An arginine on a loop of the target, a putative acetyltransferase from Acidilobales, offers a positive charge near hydrophobic side chains from the neighbouring helices. A 78-residue minibinder lies across this site and serves as the first lead. All structures and changes in binding described here come from computation, not measurement.

Target sequence: MSIENIVIRNMTEADIDQVAELVVRLKGLNEELDPHFKVVPNIYDVVKEYLARSLKDENTVVLVAEDTSNKVIAGIIRFVIEDRLFYEPRLKAQITDFYIRPQYRRKSLGKMLIDKTFEEARKRGAGIVTAIYPAGNSIADSFYTRLGFTELNKELYKPCSI

Starting binder: GESVFERNSNVADRYVLQIAKYIKFAGDAEKKAKGQEAIDGFKALFAEMSPEDQKMLIEQLQEDLLPEMFAALIKALQ

A model of the two together, with the target as the first chain:
């Protein structure tokens, strides 16, 4: 697969079916890290609605990498501008979803999506970019650490019935 | 639409995540056994792939994994 035909652009409604496939794959992989990431039975419908709502939310950006030679969506990154209310910098861009199809996995494509995310975040006044992903995902740890990300928060769980 | 490589890579991703989760639990026999099970699954999948797909997958993992984890995976494949 060639990456010279890749264009990074905003997702449109026409992209939702392809992007939903990628997001479902991403969410399904998280189950490998903990049973509390078991996906719901109607995950495709849930993800399609999630993407449709993302298109309508002024604080959410969904970028796609399109292979223009065949119209395949090679990858997605989604981030949300959030107010940190109590801390400087007030605004952050939080990456919620980031996935690249296996045949398109090159260091350059992942970095291209991240670089575009930083560009779009700065335009919207965000002073930091953050990423959230399941504990134990050393692939994500490696990727973000190599790009200069550092740990900001910890989230822990305990079942309510214990 | 999935190619054969894409299907195999998606399965491989699951094994790699399990390996990454359990590789650090050398002192816990149950967790070490789960890590070995994931290694064995990856090896079986890898053996069924074409030489070209094997090469592509290894190159992607070398880019994606920390060097020490990649080295451990390659050693396990031998």
């Amino acid at each position: 697969m060639s990456i010279e035909n890749i264009v990074i652009r905003n997702m449109t409604e026409a992209d939702i079916d392809q992007v939903a496939e990628l997001v479902v794959r991403l969410k399904g992989l998280n189950e490998e890290l903990d049973p509390h990431f078991k996906v719901v039975p109607n995950i495709y419908d849930v993800v399609k609605e999630y993407l449709a709502r993302s298109l309508k939310d002024e604080n959410t950006v969904v970028l796609v990498a399109e292979d223009t030679s065949n119209k395949v969506i090679a990858g997605i990154i989604r981030f949300v501008i959030e107010d940190r209310l109590f801390y400087e910098p007030r605004l952050k861009a939080q990456i919620t979803d980031f996935y690249i199809r296996p045949q398109y996995r090159r260091k350059s494509l992942g970095k291209m999506l991240i670089d575009k995310t930083f560009e779009e975040a700065r335009k919207r006044g965000a002073g930091i970019v953050t990423a959230i992903y399941p504990a134990g995902n050393s692939i994500a740890d490696s990727f973000y650490t190599r790009l200069g990300f550092t740990e900001l928060n910890k989230e822990l769980y305990k079942p309510c019935s214990i | 639409g999935e190619s054969v490589f894409e299907r195999n890579s998606n399965v491989a991703d699951r094994y790699v995540l399990q390996i990454a989760k359990y590789i650090k639990f050398a002192g816990d026999a149950e967790k070490k056994a789960k890590g070995q099970e994931a290694i064995d699954g990856f090896k079986a999948l890898f053996a069924e792939m074409s030489p070209e797909d094997q090469k592509m997958l290894i190159e992607q993992l070398q880019e994606d994994l920390l060097p020490e984890m990649f080295a451990a995976l390659i050693k396990a494949l031998q």

## Design 1: position 13

The mutation p.Asp13Thr replaces an aspartate in the binder's first helix that touches target Leu29 and forms a salt bridge with that loop arginine, Arg105. Compared with the current lead, it produces equivalent predicted binding and is not kept. Thr13 still touches Leu29, while binder Asp64 takes up a salt bridge to Arg105, which may offset the lost charge.

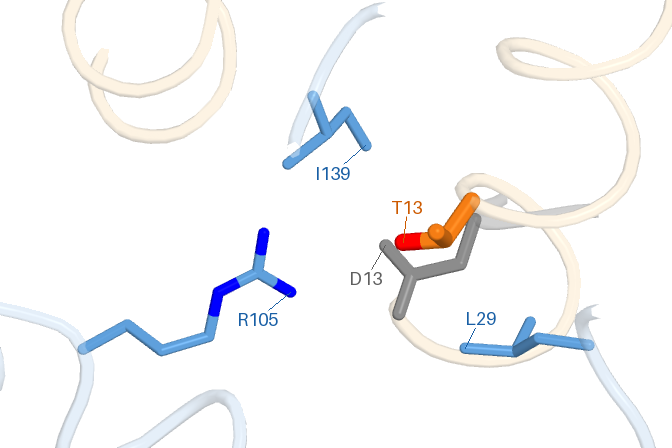
Binder p.Asp13Thr near target Leu29, Arg105 and Ile139, with the old side chain gray, the new one orange and target residues blue. Dashes in these pictures mark polar contacts in a single prediction; the text follows the consensus of the predictions, so the two can differ.

## Design 2: positions 13 and 17

Here p.Asp13Asn accompanies p.Leu17Val, which shortens a leucine nestled among target Leu29, Glu32, Leu33 and Ile139. Relative to the current lead, the pair makes the predicted interaction weaker. The binder cannot be placed reliably. Valine may be too short for this largely hydrophobic patch, but neither mutation is tested alone.

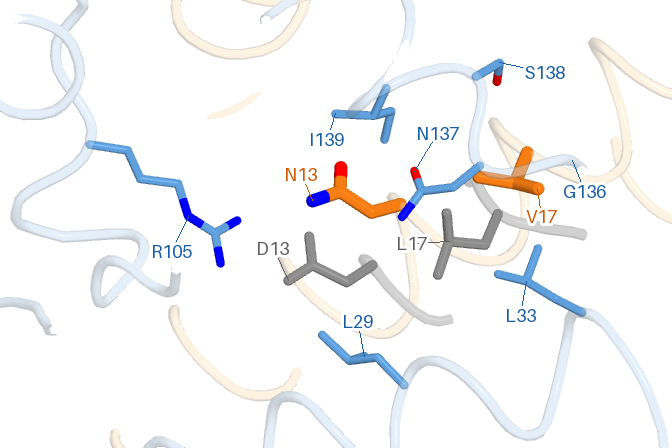
Binder p.Leu17Val and p.Asp13Asn with target residues including Leu29, Leu33, Arg105 and Ile139.

## Design 3: positions 18 and 71

This design combines p.Gln18Thr and p.Ala71Glu. Binder Gln18 lies against target Glu32 and hydrogen-bonds to it, backbone included; Ala71, in the fourth helix, has no lasting target contact. Against the current lead, the variant ties on predicted affinity and is set aside. Thr18 retains hydrogen bonding to Glu32, perhaps enough to stand in for glutamine, and Glu71 stays out of the interface.

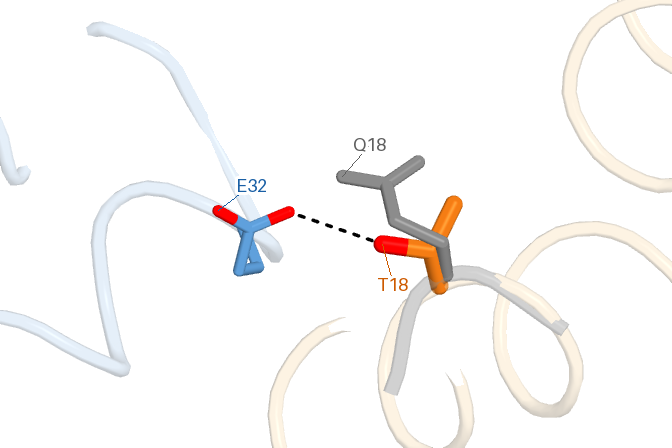
Binder p.Gln18Thr beside target Glu32.

## Design 4: position 18

With p.Gln18Arg, the binder's neutral hydrogen-bonding partner for target Glu32 becomes positively charged. Predicted binding improves, and this becomes the current lead. Arg18 rests against Glu32 and forms a salt bridge with it. Charge pairing probably supplies something that neither glutamine nor threonine can.

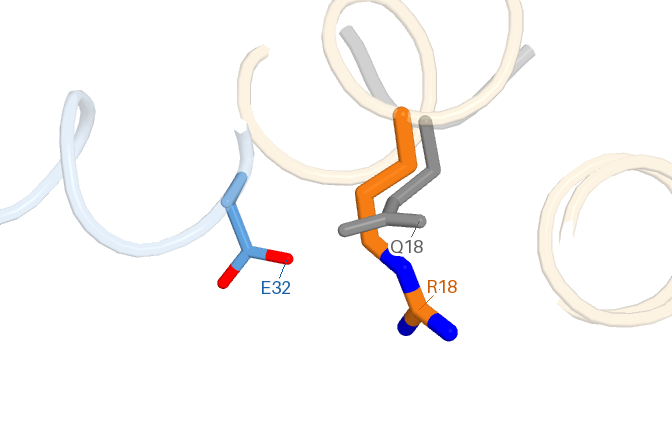
Binder p.Gln18Arg beside target Glu32.

## Design 5: position 14

The mutation p.Arg14Gln removes a binder arginine that touches target Leu29, bridges to Glu32 and hydrogen-bonds to the Gly28 backbone. The computed change in binding is a decrease, so the lead stands. No dependable arrangement of the complex emerges. Shorter and uncharged, glutamine probably cannot serve all of arginine's partners.

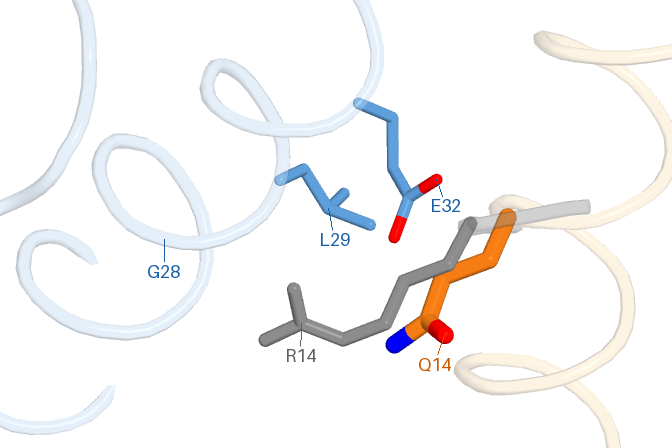
Binder p.Arg14Gln near target Gly28, Leu29 and Glu32.

## Design 6: positions 10 and 20

Two first-helix residues grow through p.Asn10Tyr and p.Ala20His. Binder Asn10 hydrogen-bonds to target Tyr99, while Ala20 only grazes Gly136 and Ser138. The predicted consequence for complex formation is a large gain, and both mutations enter the lead.

Tyr10 lies against target Arg25 and Leu29 and hydrogen-bonds to the Arg25 backbone. His20 meets Ser138 with both packing and a hydrogen bond, and binder Arg14 adds a salt bridge to target Glu31. Each new ring can cover surface while offering a polar group, a plausible benefit, though their shares cannot be separated.

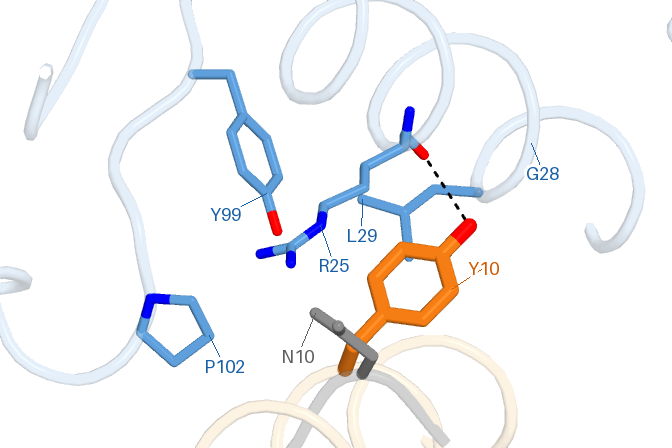
Binder p.Asn10Tyr among target Arg25, Gly28, Leu29, Tyr99 and Pro102.

## Design 7: positions 7 and 20

Next, p.Arg7Glu reverses a binder charge with no persistent target contact, and p.His20Gly removes the ring bonded to target Ser138. Compared with the current lead, the pair produces much looser predicted binding. Glu7 makes no lasting contact either, and Gly20 scarcely reaches Ser138. The missing ring and glycine's tendency to destabilize helices are likely costs, although the charge reversal could also matter.

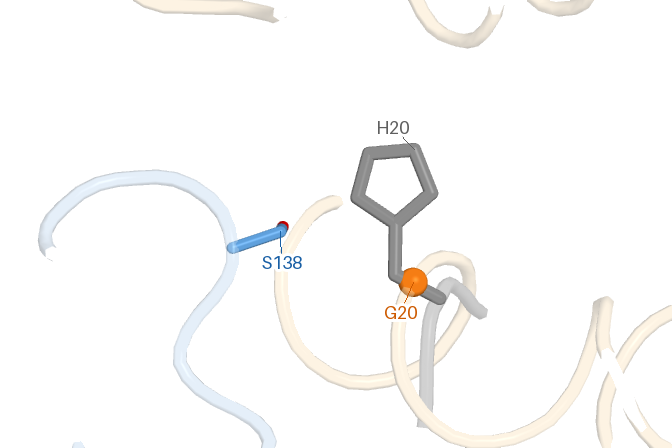
Binder p.His20Gly beside target Ser138.

## Design 8: positions 10 and 13

The mutations p.Tyr10His and p.Asp13Gln alter the binder's ring against target Arg25 and Leu29 and its acid, which now touches Ile139 as well as Arg105. Relative to the current lead, they make the modelled interaction far weaker. His10 keeps the packing but swaps the Arg25 backbone hydrogen bond for one to Tyr99. Gln13 touches Leu29 and Ile139 and hydrogen-bonds to Arg105. Losing tyrosine's reach may matter, since losing the charge at position 13 was tolerated in design 1, but glutamine's effect is not isolated.

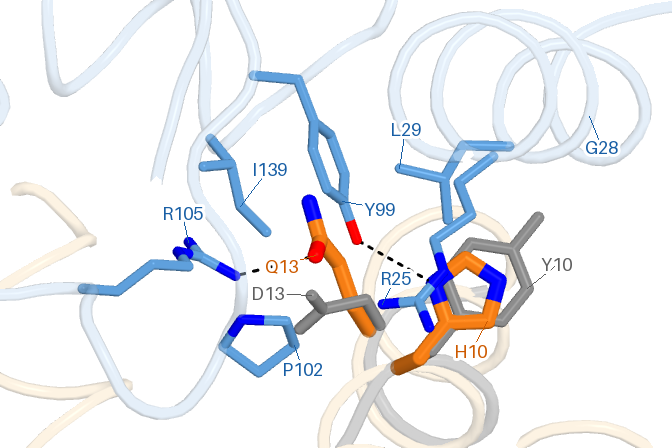
Binder p.Tyr10His and p.Asp13Gln with target residues including Arg25, Leu29, Tyr99 and Arg105.

## Design 9: positions 10 and 66

Here p.Tyr10Leu again changes the ring beside target Arg25 and Leu29, while p.Leu66Met changes a binder loop residue resting on Ser142, Thr145 and Arg146. Against the current lead, the variant loses heavily on predicted affinity. Met66 preserves leucine's contacts. Leu10 touches Arg25 and Pro102 but gives up Leu29 and the backbone hydrogen bond, making position 10 the likelier, though unproven, cause.

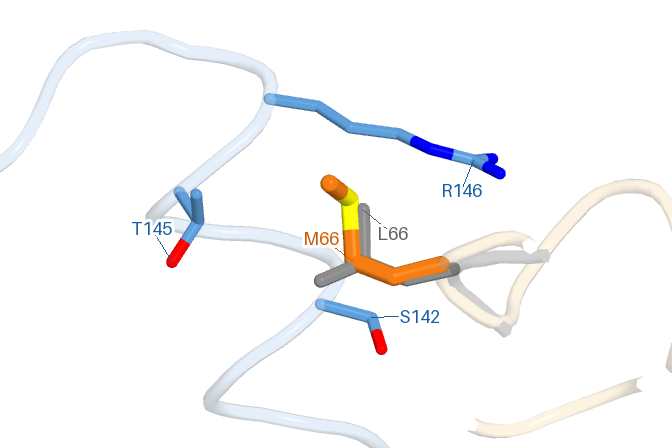
Binder p.Leu66Met near target Ser142, Thr145 and Arg146.

## Design 10: positions 6 and 10

This design pairs p.Glu6Ile with p.Tyr10Gly. Binder Glu6 forms salt bridges with target Arg25 and Arg101, touches Pro102 and hydrogen-bonds to Gln103; Tyr10 also leans on Arg25. Predicted binding worsens sharply, and the binder's placement becomes uncertain. Isoleucine cannot pair with the arginines and glycine has no side chain to pack, so either could be responsible.

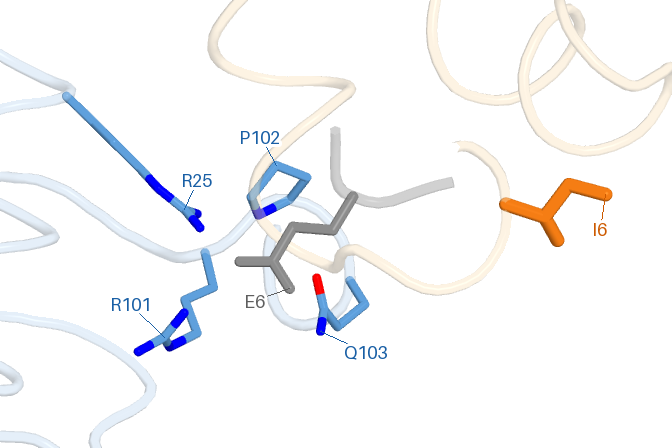
Binder p.Glu6Ile, laid onto the earlier design's pose, near target Arg25, Arg101, Pro102 and Gln103.

## Design 11: positions 14 and 65

The mutation p.Arg14Lys changes the binder's partner for target Gly28, Leu29, Glu31 and Glu32. Alongside it, p.Leu65Val shortens a loop residue lying against Ser138 and Ile139. The computed change in binding is a large decrease. Lys14 still touches Leu29 and Glu32, but without the salt bridges or the Gly28 hydrogen bond. Val65 keeps only its backbone bond to target Arg146. Both losses could count: charge alone seems not to reproduce arginine's branched bonding group, and valine has less reach than leucine.

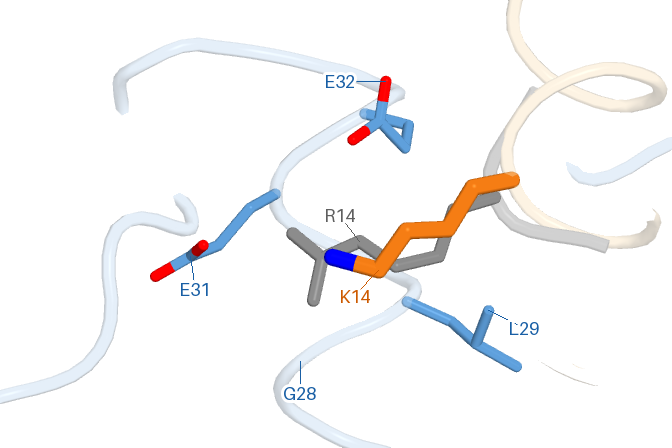
Binder p.Arg14Lys near target Gly28, Leu29, Glu31 and Glu32.

## Design 12: positions 22 and 65

Now p.Tyr22Lys replaces a binder ring that skims target Glu32 and Leu33, and p.Leu65Tyr enlarges the residue against Ser138 and Ile139. The predicted consequence for complex formation is a loss. Lys22 has no lasting target contact, and Tyr65 keeps leucine's partners. Binder residues Asp13 and Leu17 lose touch with target Ile139, so the bulkier ring may disturb nearby packing, though position 22 could contribute.

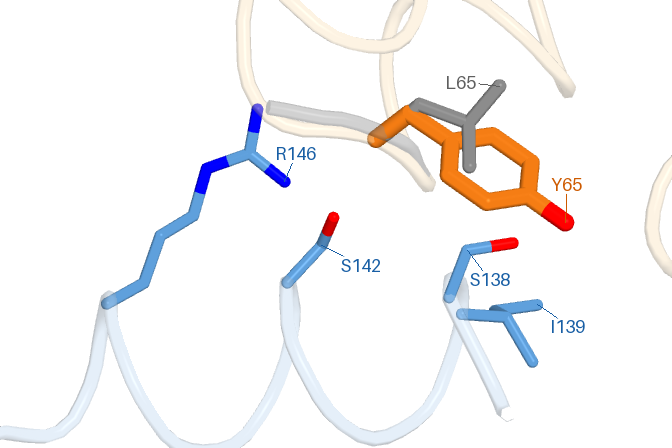
Binder p.Leu65Tyr near target Ser138, Ile139, Ser142 and Arg146.

## Design 13: position 60

In the binder's third helix, p.Gln60Asn shortens a side chain resting against target Arg105. Compared with the current lead, it produces looser predicted binding. Asn60 hydrogen-bonds to the backbone of target Pro102 but leaves Arg105. Glutamine's extra length may suit this gap, and a new hydrogen bond need not bring a net gain.

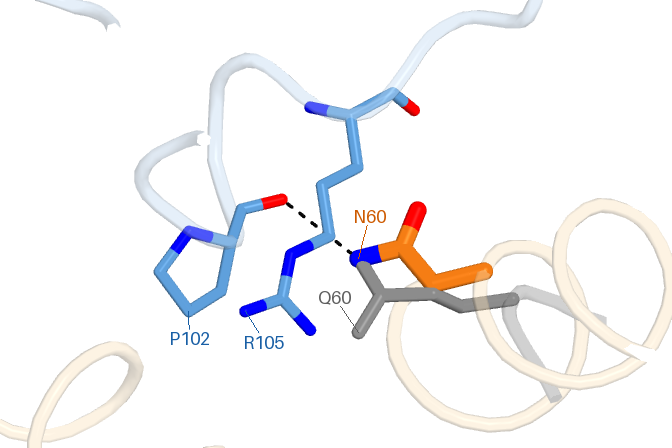
Binder p.Gln60Asn near target Pro102 and Arg105.

## Design 14: positions 13 and 69

The mutation p.Asp13Thr returns, replacing the acid beside target Arg105 and Ile139. With it comes p.Met69Phe, at a fourth-helix residue that only brushes Ser138 and Ser142. Relative to the current lead, the pair makes the predicted interaction stronger, and both are carried forward.

Thr13 touches target Leu29 and hydrogen-bonds to Arg105, while Phe69 settles against Ser138 and Asp141. Threonine alone made no clear difference earlier, which points toward the ring's added coverage, but that comparison used a different lead.

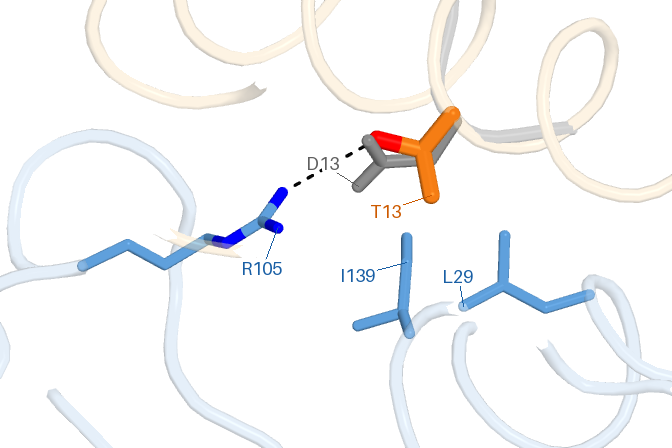
Binder p.Asp13Thr near target Leu29, Arg105 and Ile139.

## Design 15: positions 13 and 66

Here p.Thr13Asn changes the binder's contact with target Leu29 and Arg105, and p.Leu66Thr changes its contact with Ser142, Thr145 and Arg146. Against the current lead, the variant loses badly on predicted affinity. Both new residues make only glancing contact, and binder His20 loses its hydrogen bond to target Ser138. Reduced packing at either position could explain the drop.

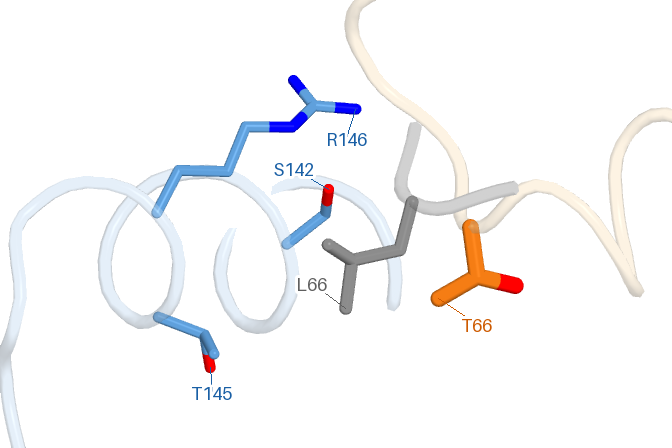
Binder p.Leu66Thr near target Ser142, Thr145 and Arg146.

## Design 16: position 63

The mutation p.Glu63Lys reverses the charge of a third-helix binder residue whose backbone hydrogen-bonds to target Arg146. Predicted binding worsens greatly. That bond survives, so the direct contact does not explain the result. Repulsion from target Arg105, Lys107 and Arg146 is plausible, and the binder's Leu17, Arg18 and His20 each lose a contact farther away.

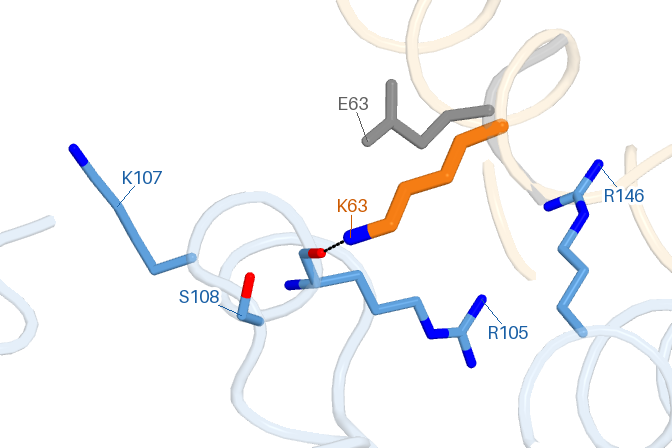
Binder p.Glu63Lys near target Arg105, Lys107, Ser108 and Arg146.

## Design 17: position 22

With p.Tyr22His, a smaller ring replaces the binder tyrosine that skims target Glu32, Leu33, Asp34 and Pro35. The computed change in binding is a decrease. His22 makes no persistent contact, and binder Lys21 loses a hydrogen bond to the backbone of target Ala135. Tyrosine may support this end of the interface indirectly, which would also fit design 12.

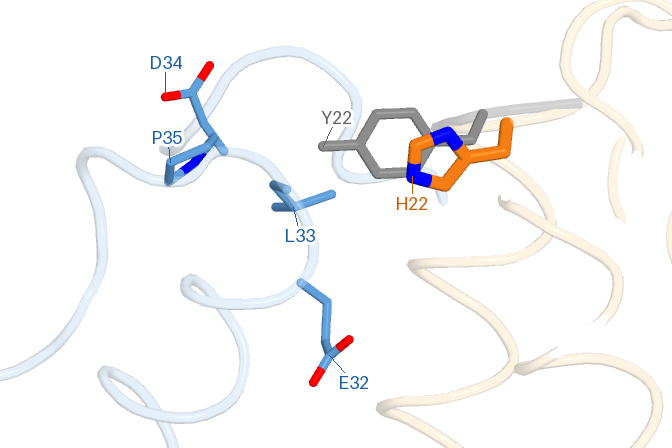
Binder p.Tyr22His near target Glu32, Leu33, Asp34 and Pro35.

## Design 18: positions 6 and 65

This design combines p.Glu6Ile, removing the binder's acid between target Arg25 and Arg101, with p.Leu65Val, trimming the side chain against Ser138 and Ile139. The predicted consequence for complex formation is a large loss, with no trustworthy placement of the binder. Lost charge pairing and lost packing are both plausible causes, but neither mutation is ever tested alone.

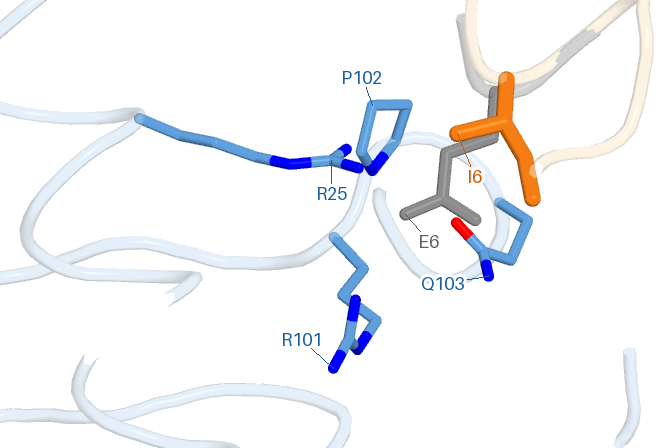
Binder p.Glu6Ile near target Arg25, Arg101, Pro102 and Gln103.

## What the target wants

The best binder is design 14, carrying p.Asn10Tyr, p.Asp13Thr, p.Gln18Arg, p.Ala20His and p.Met69Phe. It is predicted to bind far better than the start, with a confidently modelled interface.

Final binder: GESVFERNSYVATRYVLRIHKYIKFAGDAEKKAKGQEAIDGFKALFAEMSPEDQKMLIEQLQEDLLPEFFAALIKALQ

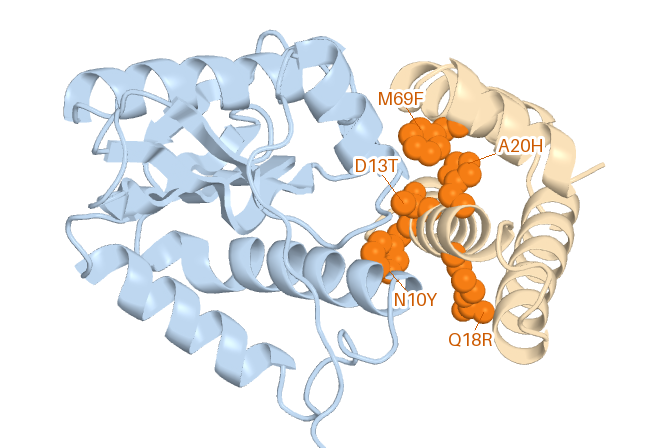
The whole final complex, with the target pale blue, the binder pale orange and side chains that differ from the start as orange spheres.

The predictions favor a first helix that matches the target's charges: binder Glu6 for target Arg25 and Arg101, and binder Arg14 and Arg18 for the acidic patch around Glu32. They also favor rings on the binder, with Tyr10 against target Arg25 and Leu29, and His20 and Phe69 beside Ser138. Binder Leu17 and Leu65 cover target Ile139, while Leu66 rests on the helix bearing Ser142 and Arg146. Binder position 13 accepts threonine or aspartate opposite target Arg105.

On the binder, the clearest things to avoid are a positive charge at position 63, glutamine in place of Arg14, and smaller replacements for Gln60 or Tyr22, each predicted to weaken binding on its own. The predictions also lean against removing the acid at position 6, replacing the rings at 10 and 20, or shortening the leucines, though that evidence comes only from paired mutations.